# Tuning a nanobody against a Blautia nucleotidyltransferase domain

The surface this nanobody covered was helical, with acidic side chains set around a patch of nonpolar and aromatic ones. It belongs to a nucleotidyltransferase domain-containing protein from Blautia. None of these nanobodies was made or assayed, so all structures and binding effects are predictions.

Target sequence: MSKLMQDLIEEYVEAIKKIYGSHVRQIILYGSYARGDFRPDSDVDIMILVDMSDLELKAYAQQLSYMTYDFNMDNDLDIKPIAKSEEMESLF

Starting nanobody: QVQLQESGGGLVQAGGSLRLSCAASGSTDNIRTMGWYRQAPGKEREFVATISWVGRTKYADSVKGRFTISRDNAKNTVYLQMNSLKPEDTAVYYCAVKEFNFGPDPSRYRYWGQGTQVTVSS

Co-folded model of the target and the binder:
Amino acid sequence: MSKLMQDLIEEYVEAIKKIYGSHVRQIILYGSYARGDFRPDSDVDIMILVDMSDLELKAYAQQLSYMTYDFNMDNDLDIKPIAKSEEMESLF
Amino acid sequence: QVQLQESGGGLVQAGGSLRLSCAASGSTDNIRTMGWYRQAPGKEREFVATISWVGRTKYADSVKGRFTISRDNAKNTVYLQMNSLKPEDTAVYYCAVKEFNFGPDPSRYRYWGQGTQVTVSS
């Protein structure tokens, strides 16, 4: 993966952290970029695991959508984020 | 939200140099991109240079090789080093900041300075 693409993904990850804050558990690159068989016009598949309920997660969907659209247009990218709930289990 | 304070403009002879500075203050946590635009009399405001918070730069073709943009993230300050100045560089130079866009109206995530005059005499 090029230096330019690494820098762009790092910038995008910072935006994700600003949306979800301390609730971000993991950000996973998958699909063709994870396999290394991507093309210049390939989607950038990103999964965001967030420590909140499904209902709470819906409250952030528009922010993620607006930010992703703007970022994609600015950088000629096709990032496809999926945010998923992954609540931490109580330790008793 | 974000306030921008520009400095460093002035009058200079062709072939000379100037360095512009722009400090951002206020709610600076979401700043993504800092940059410079310019507007000459009777012309539209045009792109000059931008720099991302990771240091990735972009330049207008008309300034490549002569202008250098840099930033100091600790001070939330962007600089434009302008060398080999030409009379056609004469313009009001505007500092610009772009935040990450979290809503439907992009204009709420962009901020402009008041502008600083650069005049290049032949």
């Amino acid at each position: 993966m090029s230096k330019l693409m690494q820098d762009l993904i790092e910038e995008y990850v910072e935006a994700i952290k600003k949306i979800y804050g301390s609730h971000v558990r993991q950000i996973i690159l998958y699909g063709s970029y994870a396999r290394g068989d991507f093309r210049p016009d390939s989607d950038v598949d990103i999964m965001i695991l967030v420590d909140m309920s499904d209902l709470e997660l819906k409250a952030y969907a528009q922010q993620l959508s607006y930010m992703t659209y703007d970022f994609n247009m600015d950088n000629d990218l096709d990032i496809k984020p999926i945010a998923k709930s992954e609540e931490m289990e109580s330790l008793f | 939200q974000v306030q921008l304070q520009e400095s460093g403009g002035g009058l200079v002879q062709a072939g000379g140099s100037l360095r512009l500075s722009c400090a951002a203050s206020g709610s600076t946590d979401n700043i993504r991109t800092m940059g410079w635009y310019r507007q000459a009399p009777g012309k539209e405001r045009e792109f000059v240079a931008t720099i991302s918070w990771v240091g990735r730069t972009k330049y207008a073709d008309s300034v490549k090789g002569r202008f250098t943009i840099s930033r100091d993230n600790a001070k939330n300050t962007v600089y434009l080093q302008m060398n080999s100045l030409k009379p056609e560089d004469t313009a009001v130079y505007y500092c610009a900041v772009k935040e990450f866009n979290f809503g439907p109206d992009p204009s709420r995530y962009r901020y402009w300075g008041q502008g600083t005059q650069v005049t290049v005499s032949s």

Residues are numbered sequentially along each chain, without an antibody numbering scheme. Each trial mutated the best nanobody so far, called the working design, and was compared with it.

## 1. F100M

In the F100M variant, the predicted interaction with the target was weakened. In the binder's CDR3, Phe100 had rested against the target's Ala15 and Lys18, and methionine reached the same residues. A flat, rigid ring may have filled that space better than a flexible chain.

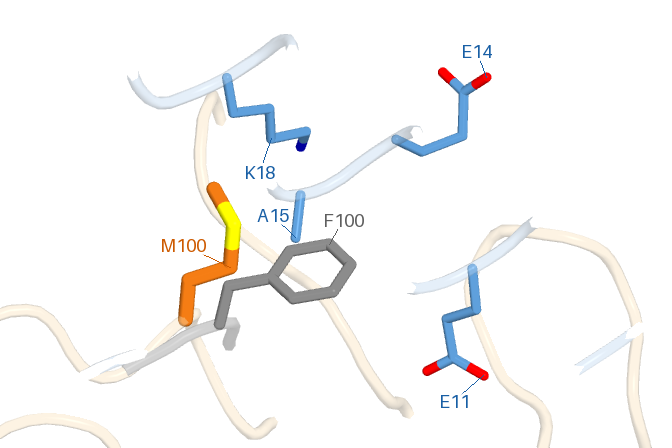
F100M near target Glu14, Ala15 and Lys18, with the old side chain gray, the new one orange and target residues blue. In every panel, a dashed line is a polar contact in that particular model; the text goes by what most predictions agree on, which may be fewer bonds.

## 2. S52Y/P104W

For S52Y/P104W, predicted binding was much lower. The binder's Ser52, in CDR2, had hydrogen-bonded to target Glu11, while Pro104, in CDR3, lay against target Tyr66. The variant could not be placed reliably. Either large ring might have crowded the interface.

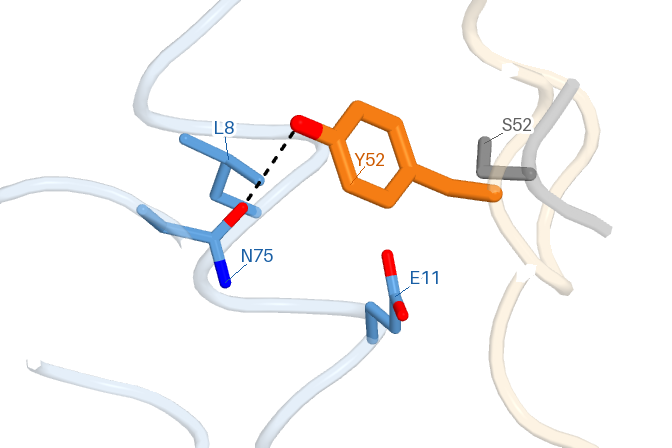
S52Y beside target Leu8, Glu11 and Asn75.

## 3. W53F/K98R/P104G

W53F/K98R/P104G was a computed regression from the working design. Binder Trp53 had leaned on target Glu14, binder Lys98 had formed salt bridges with target Asp70 and Asp74, and the proline had met Tyr66. The new binding geometry was uncertain, and no single mutation could be blamed.

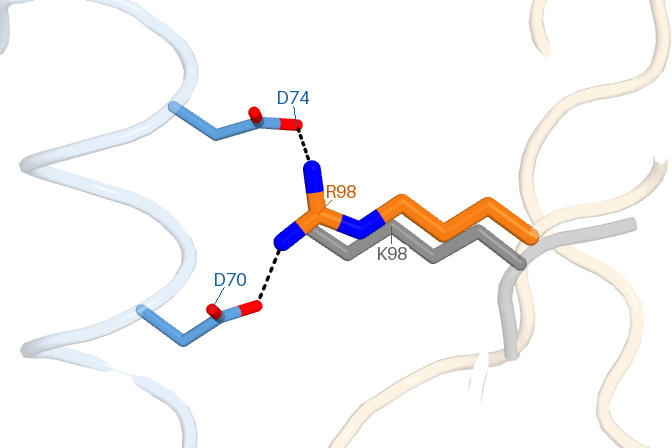
K98R with target Asp70 and Asp74.

## 4. N30H/F102L/G103S

Introduced into this binder, N30H/F102L/G103S was a large setback for predicted binding. Binder Asn30 and Gly103 had only grazed target Lys18 and Tyr66, respectively, whereas Phe102 had nestled against target Ile19 and Met67. Shrinking that hydrophobic contact was a plausible cause, though no dependable complex emerged to show it.

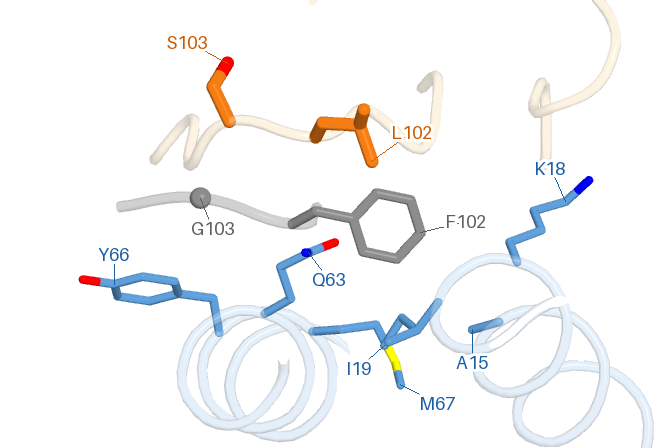
F102L and G103S laid onto the earlier design's pose, near target Ile19, Tyr66 and Met67.

## 5. W53V

The W53V variant was predicted to leave the binder better able to bind. Valine only brushed target Glu14, where tryptophan had pressed against it, but binder Phe102 gained contacts with target Lys18 and Gln63. Removing bulk from CDR2 may have let CDR3 settle more closely. This became the working design.

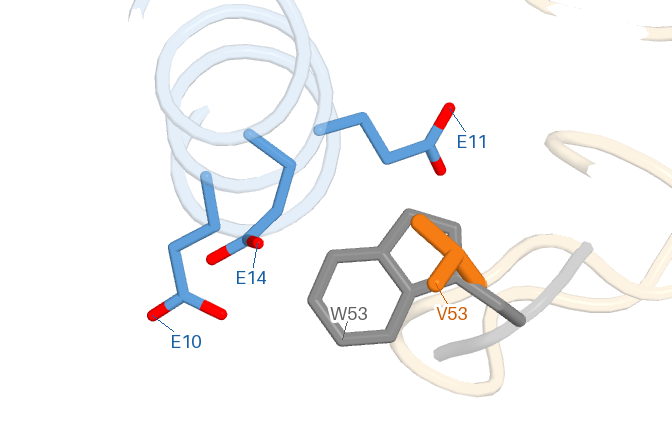
W53V beside target Glu10, Glu11 and Glu14.

## 6. K98R/P104G

Next came K98R/P104G, which hurt predicted binding badly. The mutations replaced the lysine bridging target Asp70 and Asp74 and the proline against target Tyr66, and the variant found no convincing placement. Arginine keeps the positive charge, but its longer, broader side chain may not have fitted between the same partners.

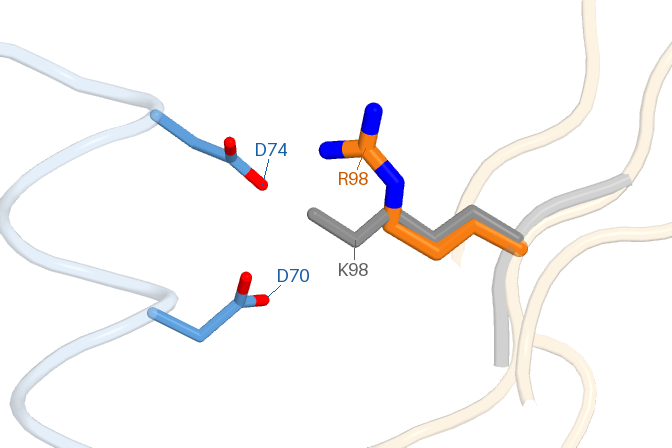
K98R laid onto the earlier design's pose, with target Asp70 and Asp74.

## 7. P104G

With P104G alone, the modelled interaction was weakened. Glycine kept little of proline's contact with target Tyr66, although binder Arg32 gained packing against target Asp74. The lost ring, or a looser loop, could explain the decline. The drop was smaller than in trial 6, implicating K98R in the extra loss there.

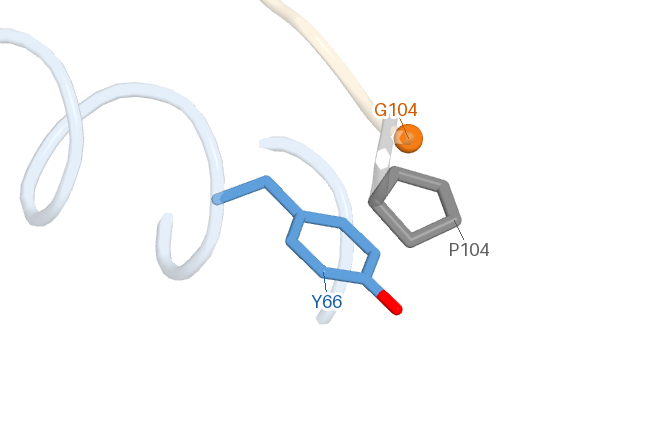
P104G next to target Tyr66.

## 8. D29N/F102Y

For D29N/F102Y, computed binding was lower. Binder residue 29, in CDR1, kept its backbone hydrogen bond to target Lys18 but lost its negative charge near that lysine. Tyr102 retained the phenylalanine's contacts with target Ile19, Gln63 and Met67, but not Lys18. Either change could have been responsible.

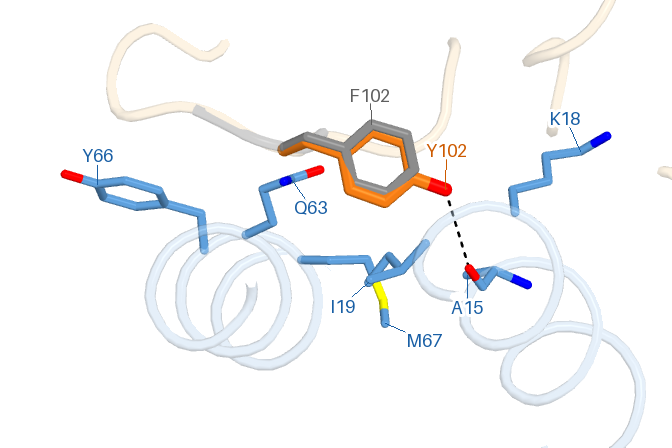
F102Y among target Lys18, Ile19, Gln63 and Met67.

## 9. R32Y/P104G

R32Y/P104G was a large predicted improvement on the working design. In CDR1, Arg32 had formed salt bridges with target Asp70 and Asp74. Tyr32 instead hydrogen-bonded to target Glu11 and Asn75 and laid its ring against Glu11 and Phe71. Gly104 again only skimmed target Tyr66.

Because P104G alone had been unfavorable, the credit belonged to R32Y. Tyrosine probably suited this spot by combining nonpolar packing with hydrogen bonding, while binder Lys98 could still serve the aspartates. Both mutations were carried forward.

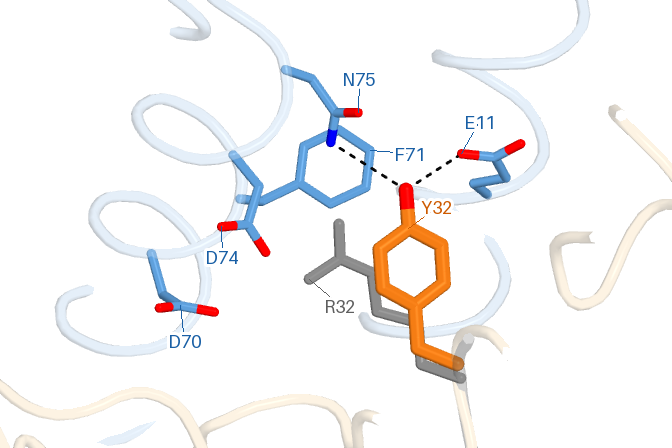
R32Y among target Glu11, Asp70, Phe71, Asp74 and Asn75.

## 10. Y32R/R110Q

Y32R/R110Q was a major setback for modelled binding. Arg32 recovered its salt bridges to target Asp70 and Asp74 at the cost of the tyrosine's contacts. In CDR3, Gln110 lost the arginine's faint contact with Asp74, while binder Phe100 gained one with target Lys18. The result agreed with a preference for Tyr32, though R110Q may have contributed.

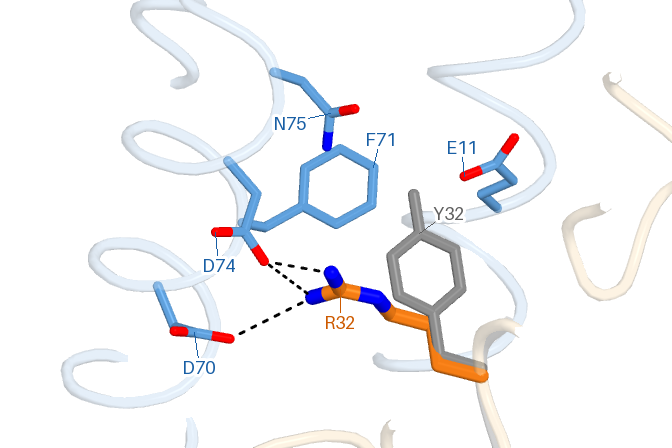
Y32R with target Glu11, Asp70, Phe71, Asp74 and Asn75.

## 11. Y32F/F100L/F102L

The Y32F/F100L/F102L variant was expected to be far less able to bind. Lacking a hydroxyl, Phe32 lost the hydrogen bonds and lay against target Glu11, Glu14 and Ala15, no longer meeting Phe71. Leu100 traded target Glu14 for Lys18, and Leu102 kept only target Ile19 and Met67. Binder Val54 also parted from target Asp7. With all three aromatics altered, their separate costs remained unknown.

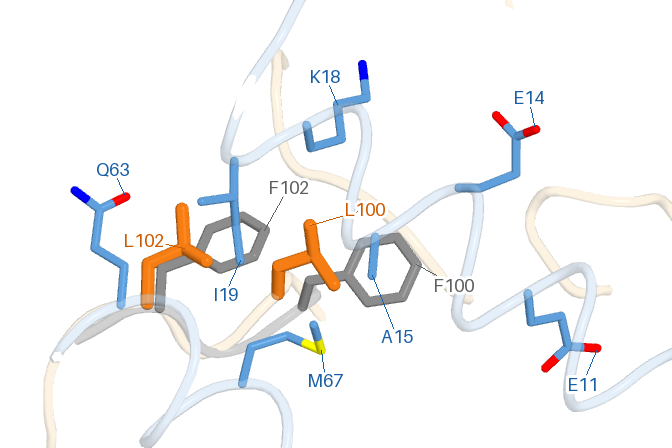
F100L and F102L near target Ala15, Lys18, Ile19 and Met67.

## 12. K58N

K58N made essentially no difference to predicted binding. Neither lysine nor asparagine at this CDR2 position touched the target consistently, which probably explained the tolerance. The working design stayed as it was.

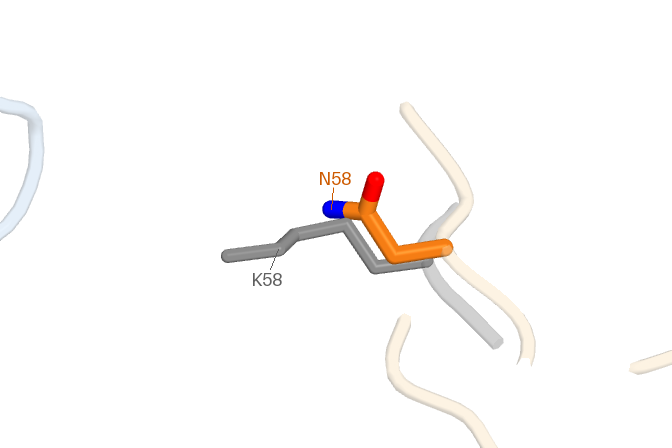
K58N, with no target residue near enough to be drawn.

## 13. Y32H/S52R/R110K

In the Y32H/S52R/R110K variant, the computed interaction was greatly weakened. Binder Tyr32 and Ser52 had both hydrogen-bonded to target Glu11, and Arg110 had brushed target Asp74. No trustworthy arrangement was found. Histidine may have been too short, or arginine too large for the serine's place despite the nearby negative charge.

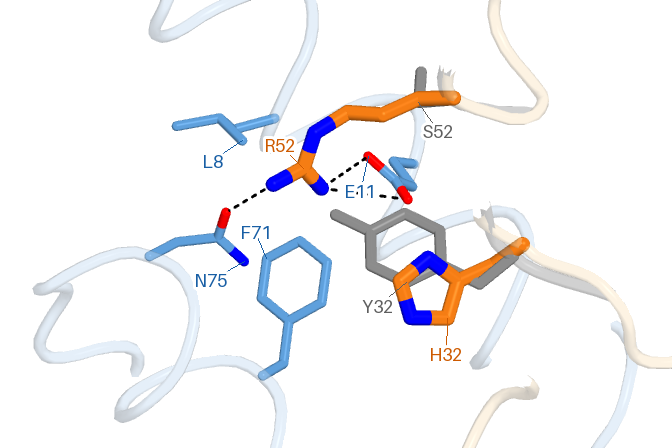
Y32H and S52R near target Leu8, Glu11, Phe71 and Asn75.

## 14. E99L

For E99L, predicted binding held steady. Although it sat between the binder's Lys98 and Phe100, residue 99 made no lasting target contact as either glutamate or leucine. The mutation was not kept.

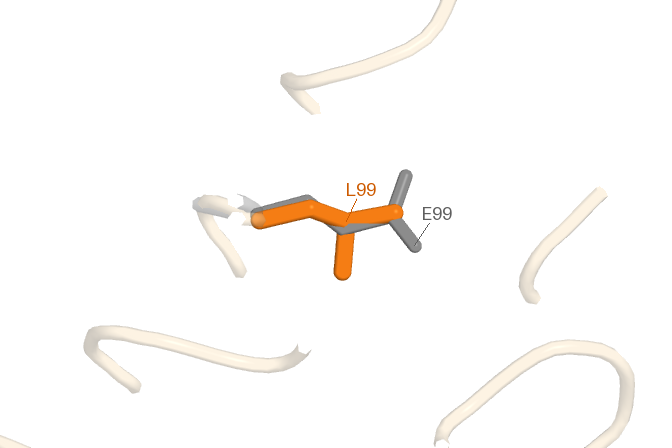
E99L, with no target residue within drawing range.

## 15. K58N/G103S/Y109S

K58N/G103S/Y109S was a computed improvement on the working design. Binder residues 58 and 109 had no persistent target contact before or after, and Ser103 grazed target Tyr66 as glycine had. These contacts did not explain the gain. K58N had been neutral alone, hinting at the CDR3 mutations, perhaps through loop shape. All three were carried forward.

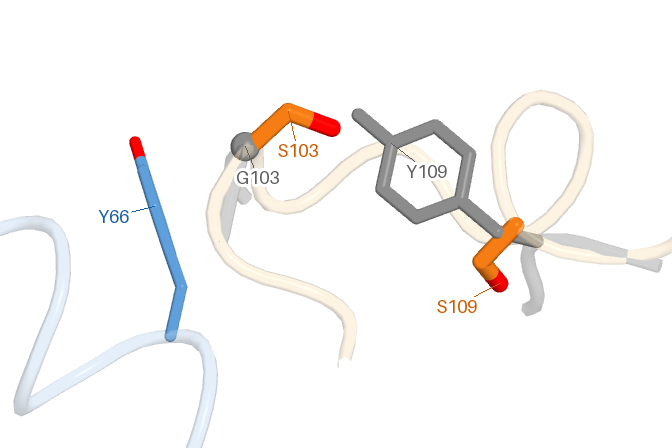
G103S and Y109S, shown with target Tyr66.

## 16. V54S/R56E/F102L

Introducing V54S/R56E/F102L set predicted binding back sharply. In CDR2, Val54 had covered target Asp7, Glu10 and Glu11. Binder Arg56 had lain along target Leu4, Asp7 and Leu8, with a salt bridge to Glu11 and a hydrogen bond to Asn75. The variant's placement was unresolved. Reversing a charge beside acidic residues probably caused repulsion, but the smaller side chains at 54 and 102 could also have mattered.

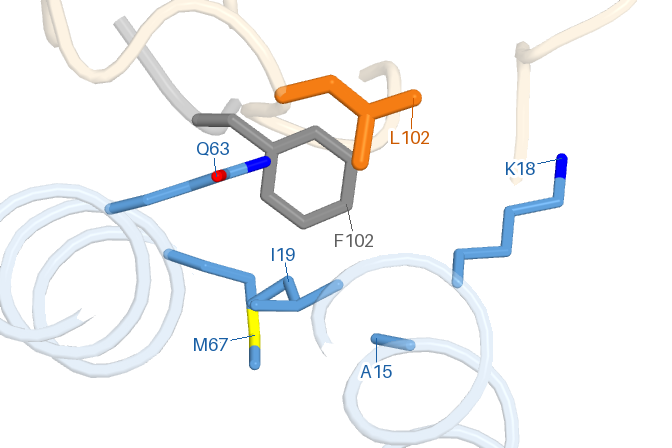
F102L near target Lys18, Ile19, Gln63 and Met67.

## 17. S52N/V53K/F100L

S52N/V53K/F100L was predicted to leave the binder much less able to bind. The whole nanobody shifted. Asn52 hydrogen-bonded to target Asn75 instead of Glu11, Lys53 moved from target Glu14 to Glu11, and Leu100 left target Glu14 and Ala15 for Asp70 and Phe71. Binder Tyr32 lost its hold on Glu11. New contacts, including a hydrogen bond from binder Asn30 to target Lys18, apparently did not compensate.

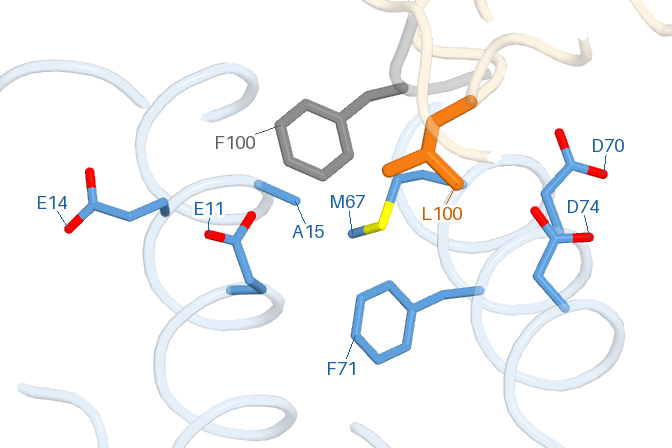
F100L with target Glu14, Ala15, Asp70 and Phe71.

## 18. V53L/F100L

Now consider V53L/F100L, which hurt modelled binding severely. Leu53 met target Glu14 as valine had, while Leu100 kept target Ala15 and exchanged Glu14 for Lys18. The loss fitted the earlier signs that position 100 preferred its ring, although added bulk at 53 could not be excluded.

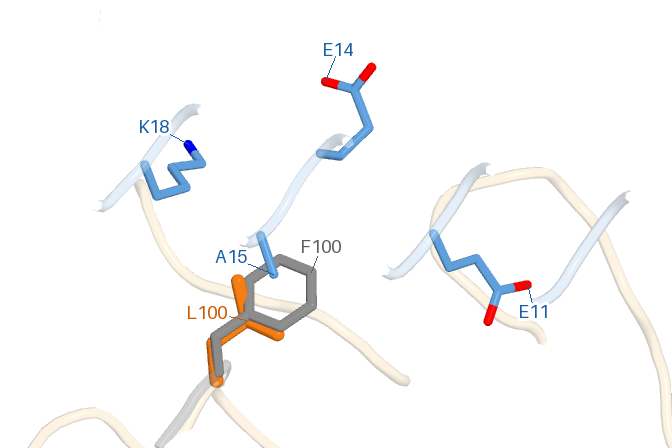
F100L beside target Glu14, Ala15 and Lys18.

## 19. S52K/K98D/F102L

In the S52K/K98D/F102L variant, the predicted interaction was much weaker. The mutations removed the serine bonded to target Glu11, put a negative charge opposite target Asp70 and Asp74, and shrank the side chain against target Ile19 and Met67. No reliable complex emerged, so crowding, repulsion and lost packing all remained possible causes.

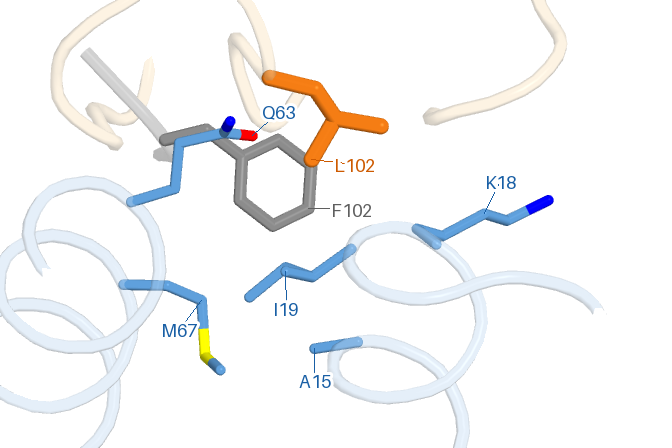
F102L laid onto the earlier design's pose, near target Lys18, Ile19, Gln63 and Met67.

## What this target wants from a binder

The best design came from trial 15 and carried R32Y/W53V/K58N/G103S/P104G/Y109S. It was predicted to bind far better than the starting nanobody, with a confidently modelled interface.

Final nanobody: QVQLQESGGGLVQAGGSLRLSCAASGSTDNIYTMGWYRQAPGKEREFVATISVVGRTNYADSVKGRFTISRDNAKNTVYLQMNSLKPEDTAVYYCAVKEFNFSGDPSRSRYWGQGTQVTVSS

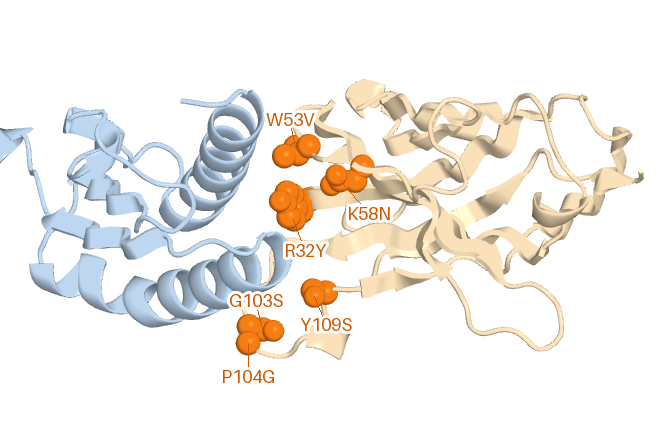
The final complex, with the target pale blue, the binder pale orange and side chains that differ from the start as orange spheres.

The predictions favored a tyrosine at binder position 32, with its ring against target Phe71 and hydrogen bonds to Glu11 and Asn75. Around that same glutamate, they favored a compact CDR2, with a small hydrogen-bonding Ser52, valines at 53 and 54, and a positive Arg56.

In CDR3, they favored phenylalanine at 100, over target Glu14 and Ala15, and at 102, against target Lys18, Ile19, Gln63 and Met67. Lysine at 98 suited target Asp70 and Asp74, and binder Arg110 also formed a salt bridge with Asp74 in the final model. Backbone hydrogen bonds joined binder Asp29 to target Lys18 and binder Asn101 to target Met67. Binder positions 58 and 99 tolerated the substitutions tried.

The predictions argued against bulk at 52 or 53, replacing the rings at 32, 100 or 102, arginine at 98, and acidic side chains at 56 or 98, although many of these were tried only in combination. Even on this acidic surface, a well-placed tyrosine was predicted to do more than an arginine's salt bridges.